# Substitutions in a minibinder against a hydrolase

The binder covered a mostly helical patch of its target, a hydrolase, where nonpolar side chains lay among charged and polar ones. The 84-residue minibinder met this surface with four β-strands and a loop. All structures and binding outcomes described here were computed by a predictive model, and none was measured.

Target sequence: MRIDLLLLDVDGVLVHYQRAQRVLHLAEALDVPTAHVHAALYDSGIEAAHDSGTLDGARYLARLGELLGTTVTLPIWIAARQVASHPQLPVLQRLQELQVPMAVLTNNGALMTQALPTLLPQLFPALQGRVFCSADFGLRKPVPQVFLRTLAALGVAPGHTLFVDDLFANVRGARAAGLHAETVQDGRGLGKVLKRYGVR

Starting binder sequence: MELNTIKEGDEIDIYIAVRKRGERHAYVLTVVRDKKDNLTAELFRVQGKRLYYRRIPDAPGIPLEDFAAEALKEALATIERILS

Predicted complex (target, then binder):
């Protein structure tokens, strides 16, 4: 068995994401009540629209600003995501030791591609040009086609790809698309999976 | 002191604002039950490290709200100590 690509999820694998810290940061930075920030992000539907690609980054930020009654700039948005995104250092340390090419497939909007170098500088430039969001395709995990579209863009066969994600539904979707896939939630779990597949 | 609680499914977020010596201090306590019935509580300020952490593994018999109430007492004690 040969693995030519390690395909990575972000939230739950590379970082622990805590949405409440994002809400708190935006509320303080923009001087807007936390309940209003929460509603704008999670009750309005704009996060889902951004994740699907129906609302591009510029329009998403403009809409968020309208809902909050202030301007939301890209730097403010990235800072809030950064505060809320706690790197899993044991995972990152293992990944930095690998020779195998890596890429990201995440169920996020296109702004996440712009944010990742700030959130996970340790994985750049290795991931430059190798970050794929659900918004890029209008398809999301666990739909098998999103994996196939990602691999076509990278020029790698499904049978030579190992996908890791913290959600079993996404692992099942990857397997249905012909990838090797395993659930990973921390550095120890990643280590076991890498050893099982002989990934170096 | 102001408290704003948001509950969605297996997560309770409690936003805490305290005014001390004319300065406003804001925190969030996040209380979560995961898919393996592990309970966690984490206290953060806007910027900085985690100020309080509690975890009870495999606790299906402990209601989330009861764990949150206990964690809130500990979080407020932590904030009081920090701001004293």
């Amino acid at each position: 068995m040969r693995i030519d690509l390690l395909l990575l999820d972000v939230d739950g694998v590379l970082v622990h994401y805590q949405r409440a810290q994002r809400v708190l940061h935006l509320a303080e930075a923009l001087d807007v009540p936390t309940a209003h920030v929460h509603a704008a992000l999670y009750d309005s539907g704009i996060e889902a629209a951004h994740d699907s690609g129906t609302l591009d980054g510029a329009r998403y930020l403009a809409r968020l600003g309208e809902l909050l009654g202030t301007t939301v700039t890209l730097p403010i948005w990235i800072a809030a995501r950064q505060v809320a995104s706690h790197p899993q250092l044991p995972v990152l340390q293992r990944l930095q030791e690998l020779q195998v090419p890596m890429a990201v497939l995440t169920n996020n909007g296109a702004l996440m591609t712009q944010a990742l170098p700030t959130l996970l500088p340790q994985l750049f430039p290795a991931l430059q040009g190798r970050v794929f969001c659900s918004a890029d395709f209008g398809l999301r995990k666990p739909v098998p086609q999103v994996f196939l579209r990602t691999l076509a863009a990278l020029g790698v066969a499904p049978g030579h790809t190992l996908f890791v994600d913290d959600l079993f539904a996404n692992v099942r979707g990857a397997r249905a698309a012909g990838l090797h896939a395993e659930t990973v939630q921390d550095g120890r779990g990643l280590g076991k999976v890498l050893k099982r597949y002989g990934v170096r | 002191m102001e408290l704003n609680t948001i509950k969605e499914g297996d997560e309770i977020d409690i936003y805490i604002a305290v005014r001390k010596r004319g300065e406003r201090h804001a925190y969030v306590l996040t209380v979560v039950r995961d898919k393996k019935d592990n309970l966690t509580a984490e206290l953060f300020r806007v910027q900085g490290k985690r100020l309080y952490y509690r975890r009870i593994p495999d606790a299906p018999g402990i209601p989330l709200e009861d764990f949150a109430a206990e964690a809130l007492k500990e979080a407020l004690a932590t904030i009081e100590r920090i701001l004293s």

Each mutant was compared with its parent, the best design up to that point. Residues belong to the binder unless identified as the target's.

## N to S at position 4 and R to M at position 45

N4, in the first strand, hydrogen-bonded to target T34, while the loop residue R45 grazed target Q21 and L24. With serine and methionine in their places, predicted affinity decreased sharply. The mutant could not be placed reliably, and neither substitution could be blamed alone.

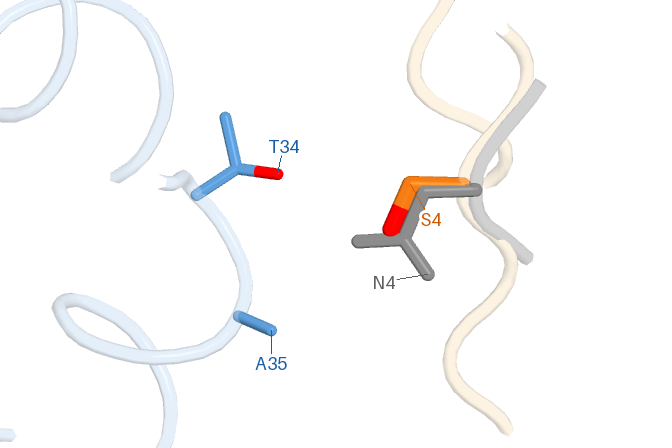
N to S at position 4 near target T34 and A35, with the old side chain gray, the new one orange and target residues blue. Here and below, any dashes link polar atoms that lie close in one sampled model; the text follows the consensus of the predictions, so the two can differ.

## Y to R at position 27

Y27, in the third strand, made only glancing contact with target L24. Arginine here was predicted to be strongly deleterious. No dependable complex emerged, and so slight a contact did not explain the loss; the ring may have supported the binder's own fold.

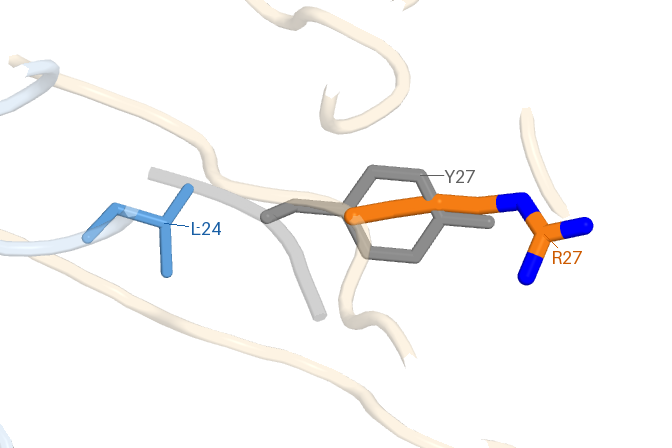
Y to R at position 27, overlaid on the parent's pose near target L24.

## E to V at position 8 and V to S at position 28

E8, in the first strand, formed a salt bridge with target R19 and a hydrogen bond with target H38. V28, in the third, rested on target A20 and L24. The pair of substitutions was predicted to impair binding severely, leaving the binder's placement uncertain. Losing either the charge pair or the nonpolar packing could have been responsible.

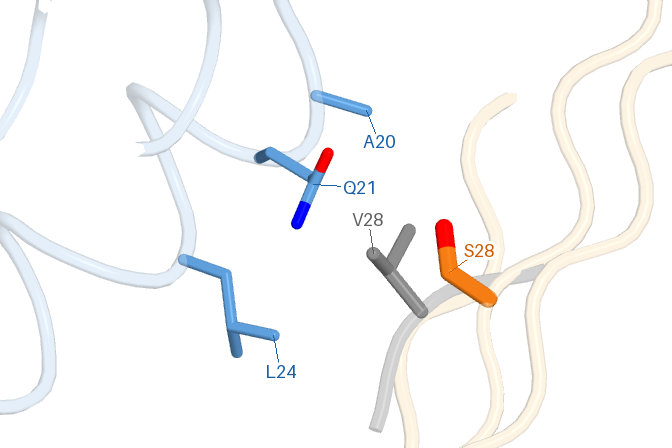
V to S at position 28, overlaid on the parent's pose near target A20, Q21 and L24.

## E to P at position 8 and D to K at position 13

Both E8 and the second-strand residue D13 paired with target R19, and D13 also touched target A20. Predicted affinity fell steeply when they were replaced. No reliable contacts could be read, but proline may have disturbed the strand, and lysine may have repelled the target's arginine.

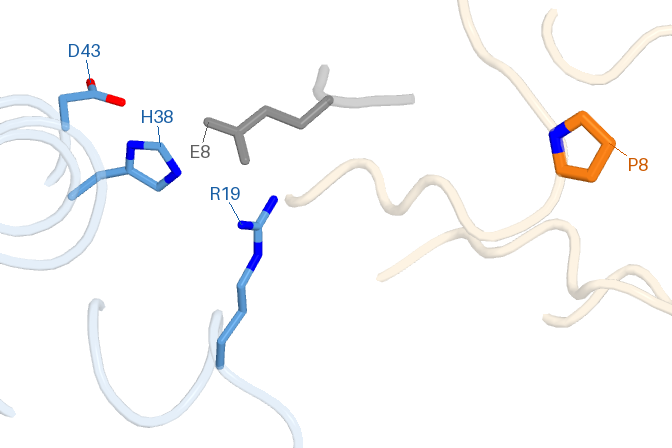
E to P at position 8, overlaid on the parent's pose near target R19, H38 and D43.

## N to F at position 4 and D to N at position 13

This mutant altered the residues that hydrogen-bonded to target T34 and formed one salt bridge to target R19. It was predicted to bind far more weakly. Without a trustworthy complex, it could not distinguish the effect of added bulk from that of lost charge.

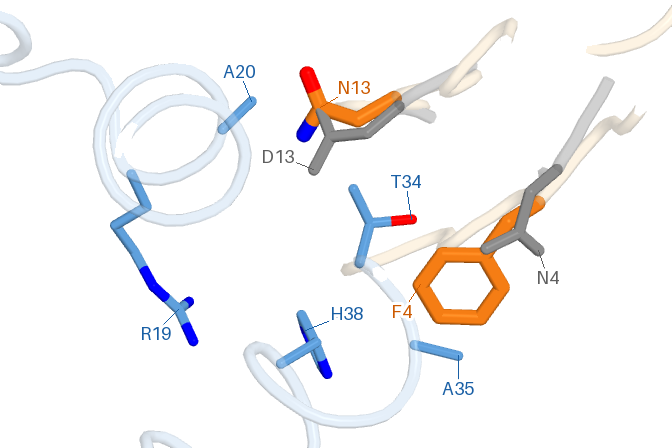
N to F at position 4 and D to N at position 13, with target R19, A20, T34, A35 and H38.

## I to A at position 6 and R to K at position 45

I6, in the first strand, lay against target H38, and R45 brushed target Q21 and L24. Together the substitutions were predicted to be highly deleterious, with no settled binding mode. Since lysine kept the charge, shortening I6 seemed the likelier cause, although it was not tested alone.

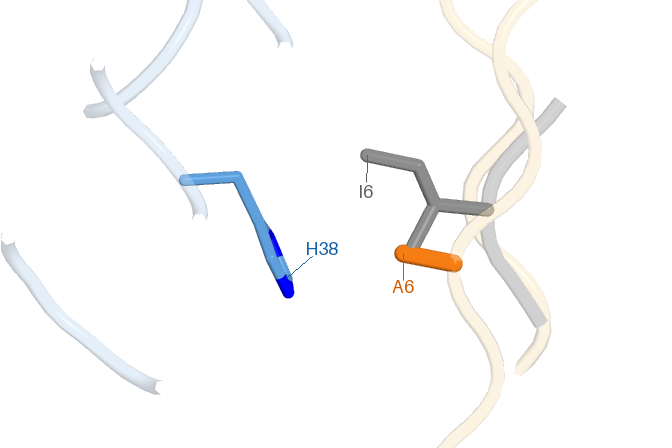
I to A at position 6 beside target H38.

## A to Y at position 26 and E to H at position 42

A26, in the third strand, sat against target E28, and E42, in the fourth, hydrogen-bonded to target Q18. A large decrease in predicted affinity followed their replacement. The interface was unresolved; crowding by tyrosine and loss of the hydrogen bond were both plausible causes.

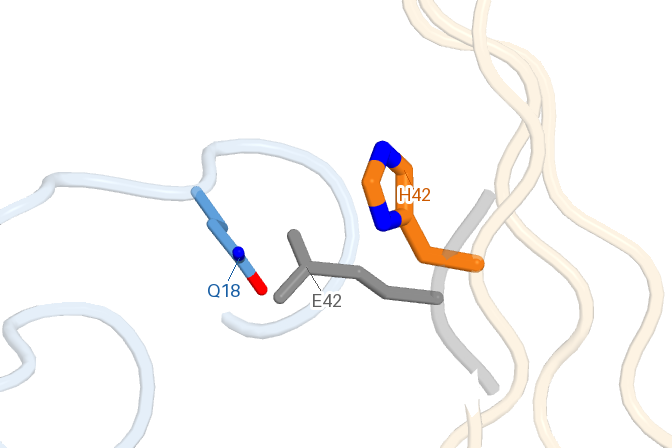
E to H at position 42, overlaid on the parent's pose near target Q18.

## I to F at position 6

Phenylalanine replaced the isoleucine that contacted target H38. This single substitution was predicted to impair binding greatly. No credible arrangement was found, suggesting that the site needed isoleucine's branched shape as well as its nonpolar character.

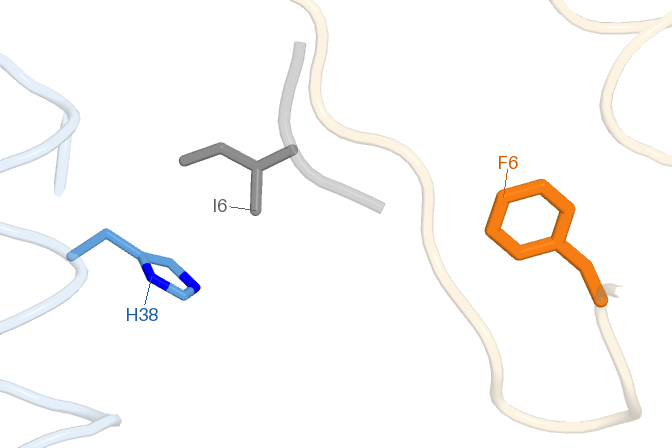
I to F at position 6, overlaid on the parent's pose near target H38.

## V to R at position 28

Arginine replaced the valine covering target A20 and L24. Predicted affinity dropped markedly, and the binder had no well-defined position. A long, charged side chain was probably ill suited to this nonpolar patch.

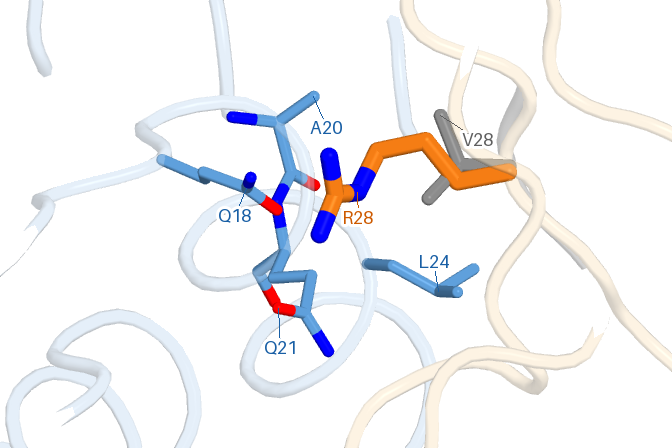
V to R at position 28, overlaid on the parent's pose near target Q18, A20, Q21 and L24.

## Y to H at position 27

Histidine put a smaller ring where tyrosine skimmed target L24. The substitution was predicted to be very deleterious and gave no reliable complex. As with arginine, the contacts offered little explanation, though the fold may have required the larger ring.

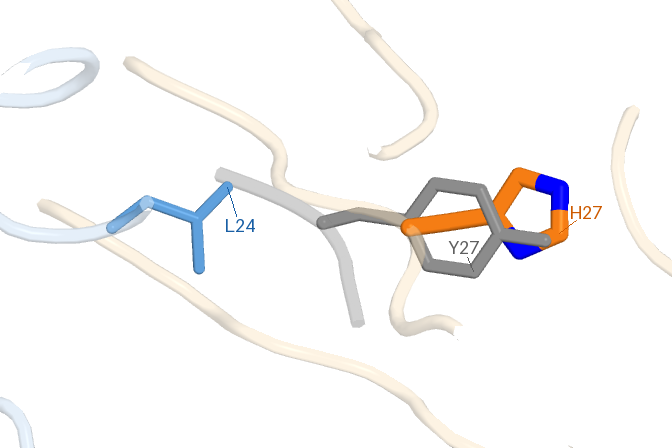
Y to H at position 27, overlaid on the parent's pose near target L24.

## E to Q at position 11 and T to Q at position 30

E11, in the second strand, formed a salt bridge with target R19, and T30, in the third, lightly touched target A20. Two glutamines decreased predicted affinity greatly, so the starting design remained the parent. The new contacts were uncertain, and either lost charge or added length might have mattered.

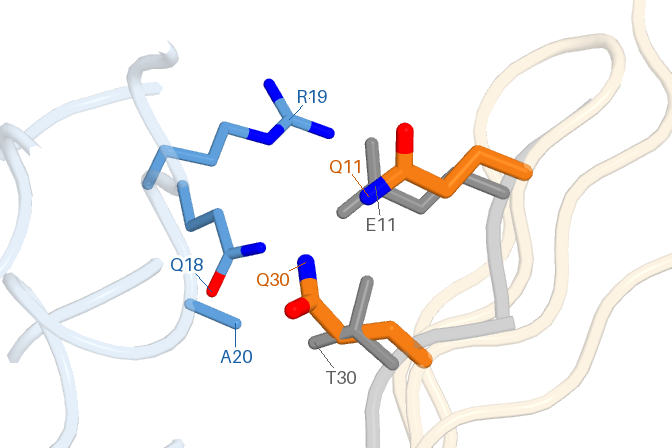
E to Q at position 11 and T to Q at position 30, with target Q18, R19 and A20.

## D to N at position 13

Here only D13, which paired with target R19 and touched target A20, was exchanged for its neutral amide. Predicted affinity increased, and this mutant became the parent. N13 kept the contact with target A20 but not the salt bridge, and F44 lost contact with target H86.

These losses did not explain the gain. Perhaps, with E8 and E11 already near target R19, a third carboxylate cost more in repulsion and desolvation than it returned. The result also implicated phenylalanine at position 4 in the earlier double mutant.

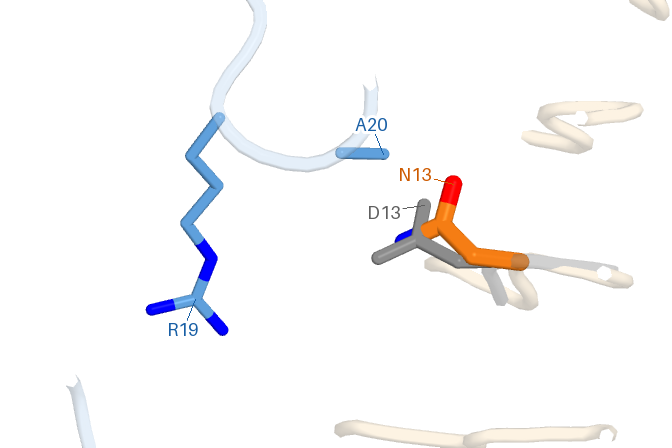
D to N at position 13 beside target R19 and A20.

## A to P at position 26 and Q to N at position 47

A26 contacted target E28, and the loop residue Q47 leaned on target V83. The combination was predicted to be beneficial, and both substitutions were carried forward. P26 still met target E28, whereas N47 scarcely reached target V83. Proline may have stiffened the backbone in a useful shape, but neither substitution could be credited separately.

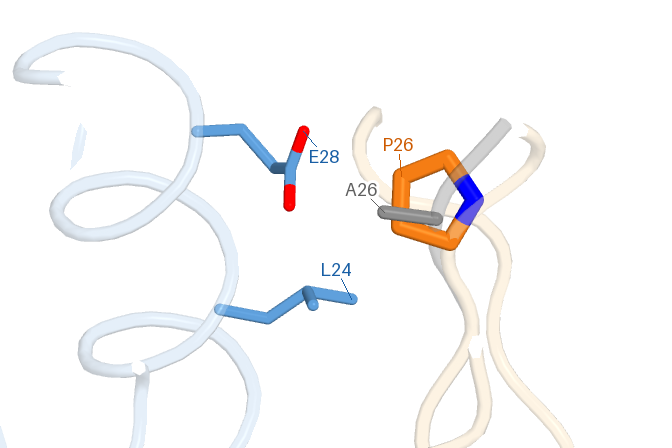
A to P at position 26 near target L24 and E28.

## R to L at position 24 and F to S at position 44

R24, in the third strand, formed a salt bridge with target E28, and F44, in the fourth, lay across target Q18 and Q21. Replacing both was predicted to impair binding severely. No convincing complex remained, possibly because a charge pair and a broad packing surface were removed together.

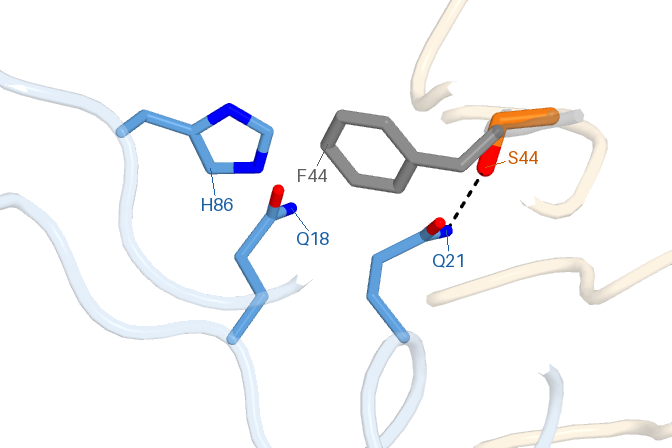
F to S at position 44 near target Q18, Q21 and H86.

## L to F at position 72

L72, in the binder's helix, had no consistent contact with the target. Phenylalanine was predicted to be neutral and was not kept. It made no lasting contact either, although elsewhere N47 gained a hydrogen bond to target H25 and V28 lost its packing against target A20.

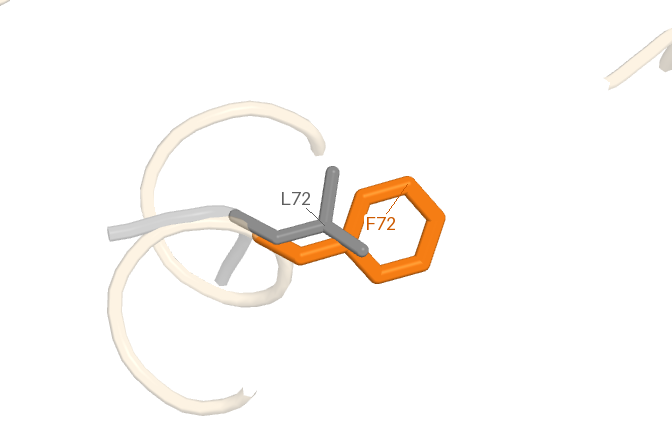
L to F at position 72, with no target residue close enough to draw.

## D to N at position 10 and R to Y at position 19

Neither D10, in a loop, nor the binder's own R19, in the second strand, steadily engaged the target. Predicted affinity was essentially unchanged by their replacement, and the parent was retained. The new residues also stayed off the interface, which probably explained the tolerance. N47 and V28 changed contacts as in the preceding mutant.

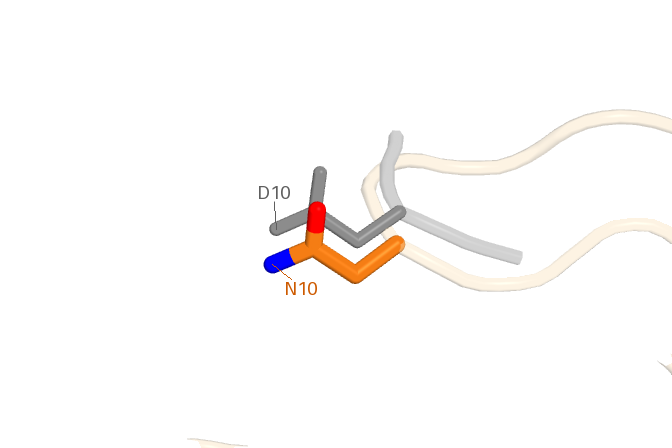
D to N at position 10, with no target residue in range.

## V to A at position 31

V31 lay in the third strand without a persistent target contact. Alanine made no appreciable difference to predicted binding and was not adopted. It likewise had no steady partner, so the interface apparently depended little on this side chain.

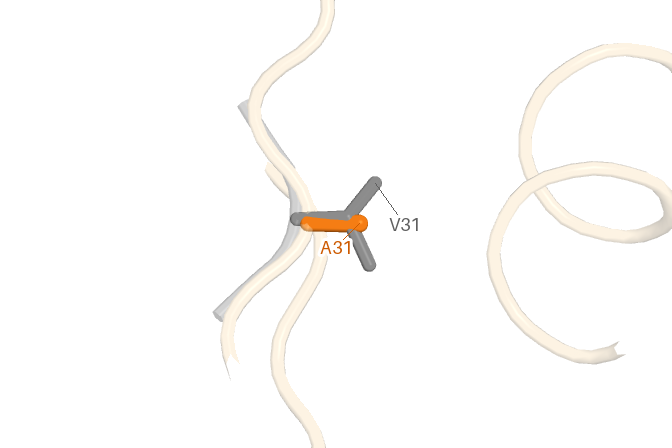
V to A at position 31, with no target residue near enough to show.

## N to L at position 4 and R to A at position 45

In the parent, N4 hydrogen-bonded to target T34 and R45 grazed target L24. Leucine and alanine were together predicted to improve binding, and both were kept. L4 packed against target T34 and A35, while A45 remained marginal to the interface. Leucine may have fitted that helix better than small serine or rigid phenylalanine, but removing the arginine could also have contributed.

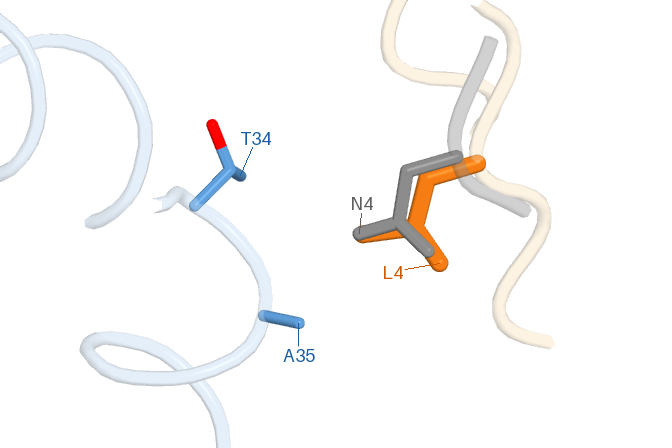
N to L at position 4 beside target T34 and A35.

## The final design and the target's preferences

This last mutant was the best overall, with predicted affinity far above that of the start and a confidently modelled interface. It carried N to L at position 4, D to N at position 13, A to P at position 26, R to A at position 45 and Q to N at position 47.

Final binder sequence: MELLTIKEGDEINIYIAVRKRGERHPYVLTVVRDKKDNLTAELFAVNGKRLYYRRIPDAPGIPLEDFAAEALKEALATIERILS

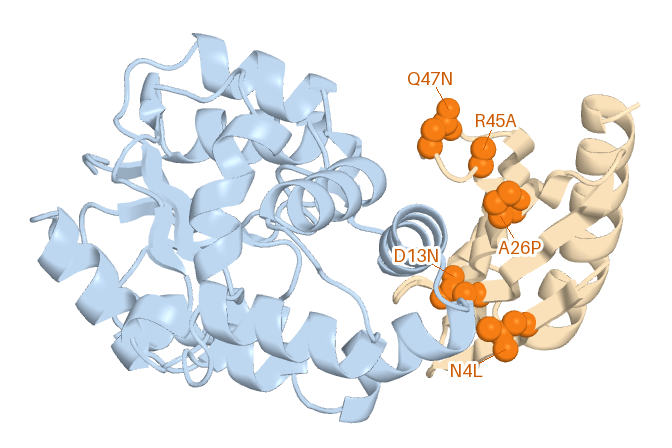
The final complex, with the target pale blue, the binder pale orange and side chains that differ from the start as orange spheres.

The predictions favored a nonpolar center, with Y15, V28 and V46 together covering target A20, V23 and L24, although Y15 and V46 were never varied. Beside it, aliphatic L4 met target T34 and A35, and I6 met target H38. Compact P26 lay against target E28, and aromatic F44 against target Q18, Q21 and, once again, H86.

Polar partners surrounded this center: acidic E8 for target R19 and H38, basic R24 for target E28, and E42 for target Q18. At position 13, a neutral amide was preferred to another salt bridge.

The predictions disfavored phenylalanine at positions 4 and 6, arginine at position 28, and arginine or histidine in place of Y27. Replacing E8, E11, R24, E42 or F44 also appeared risky, though that evidence came only from double mutants.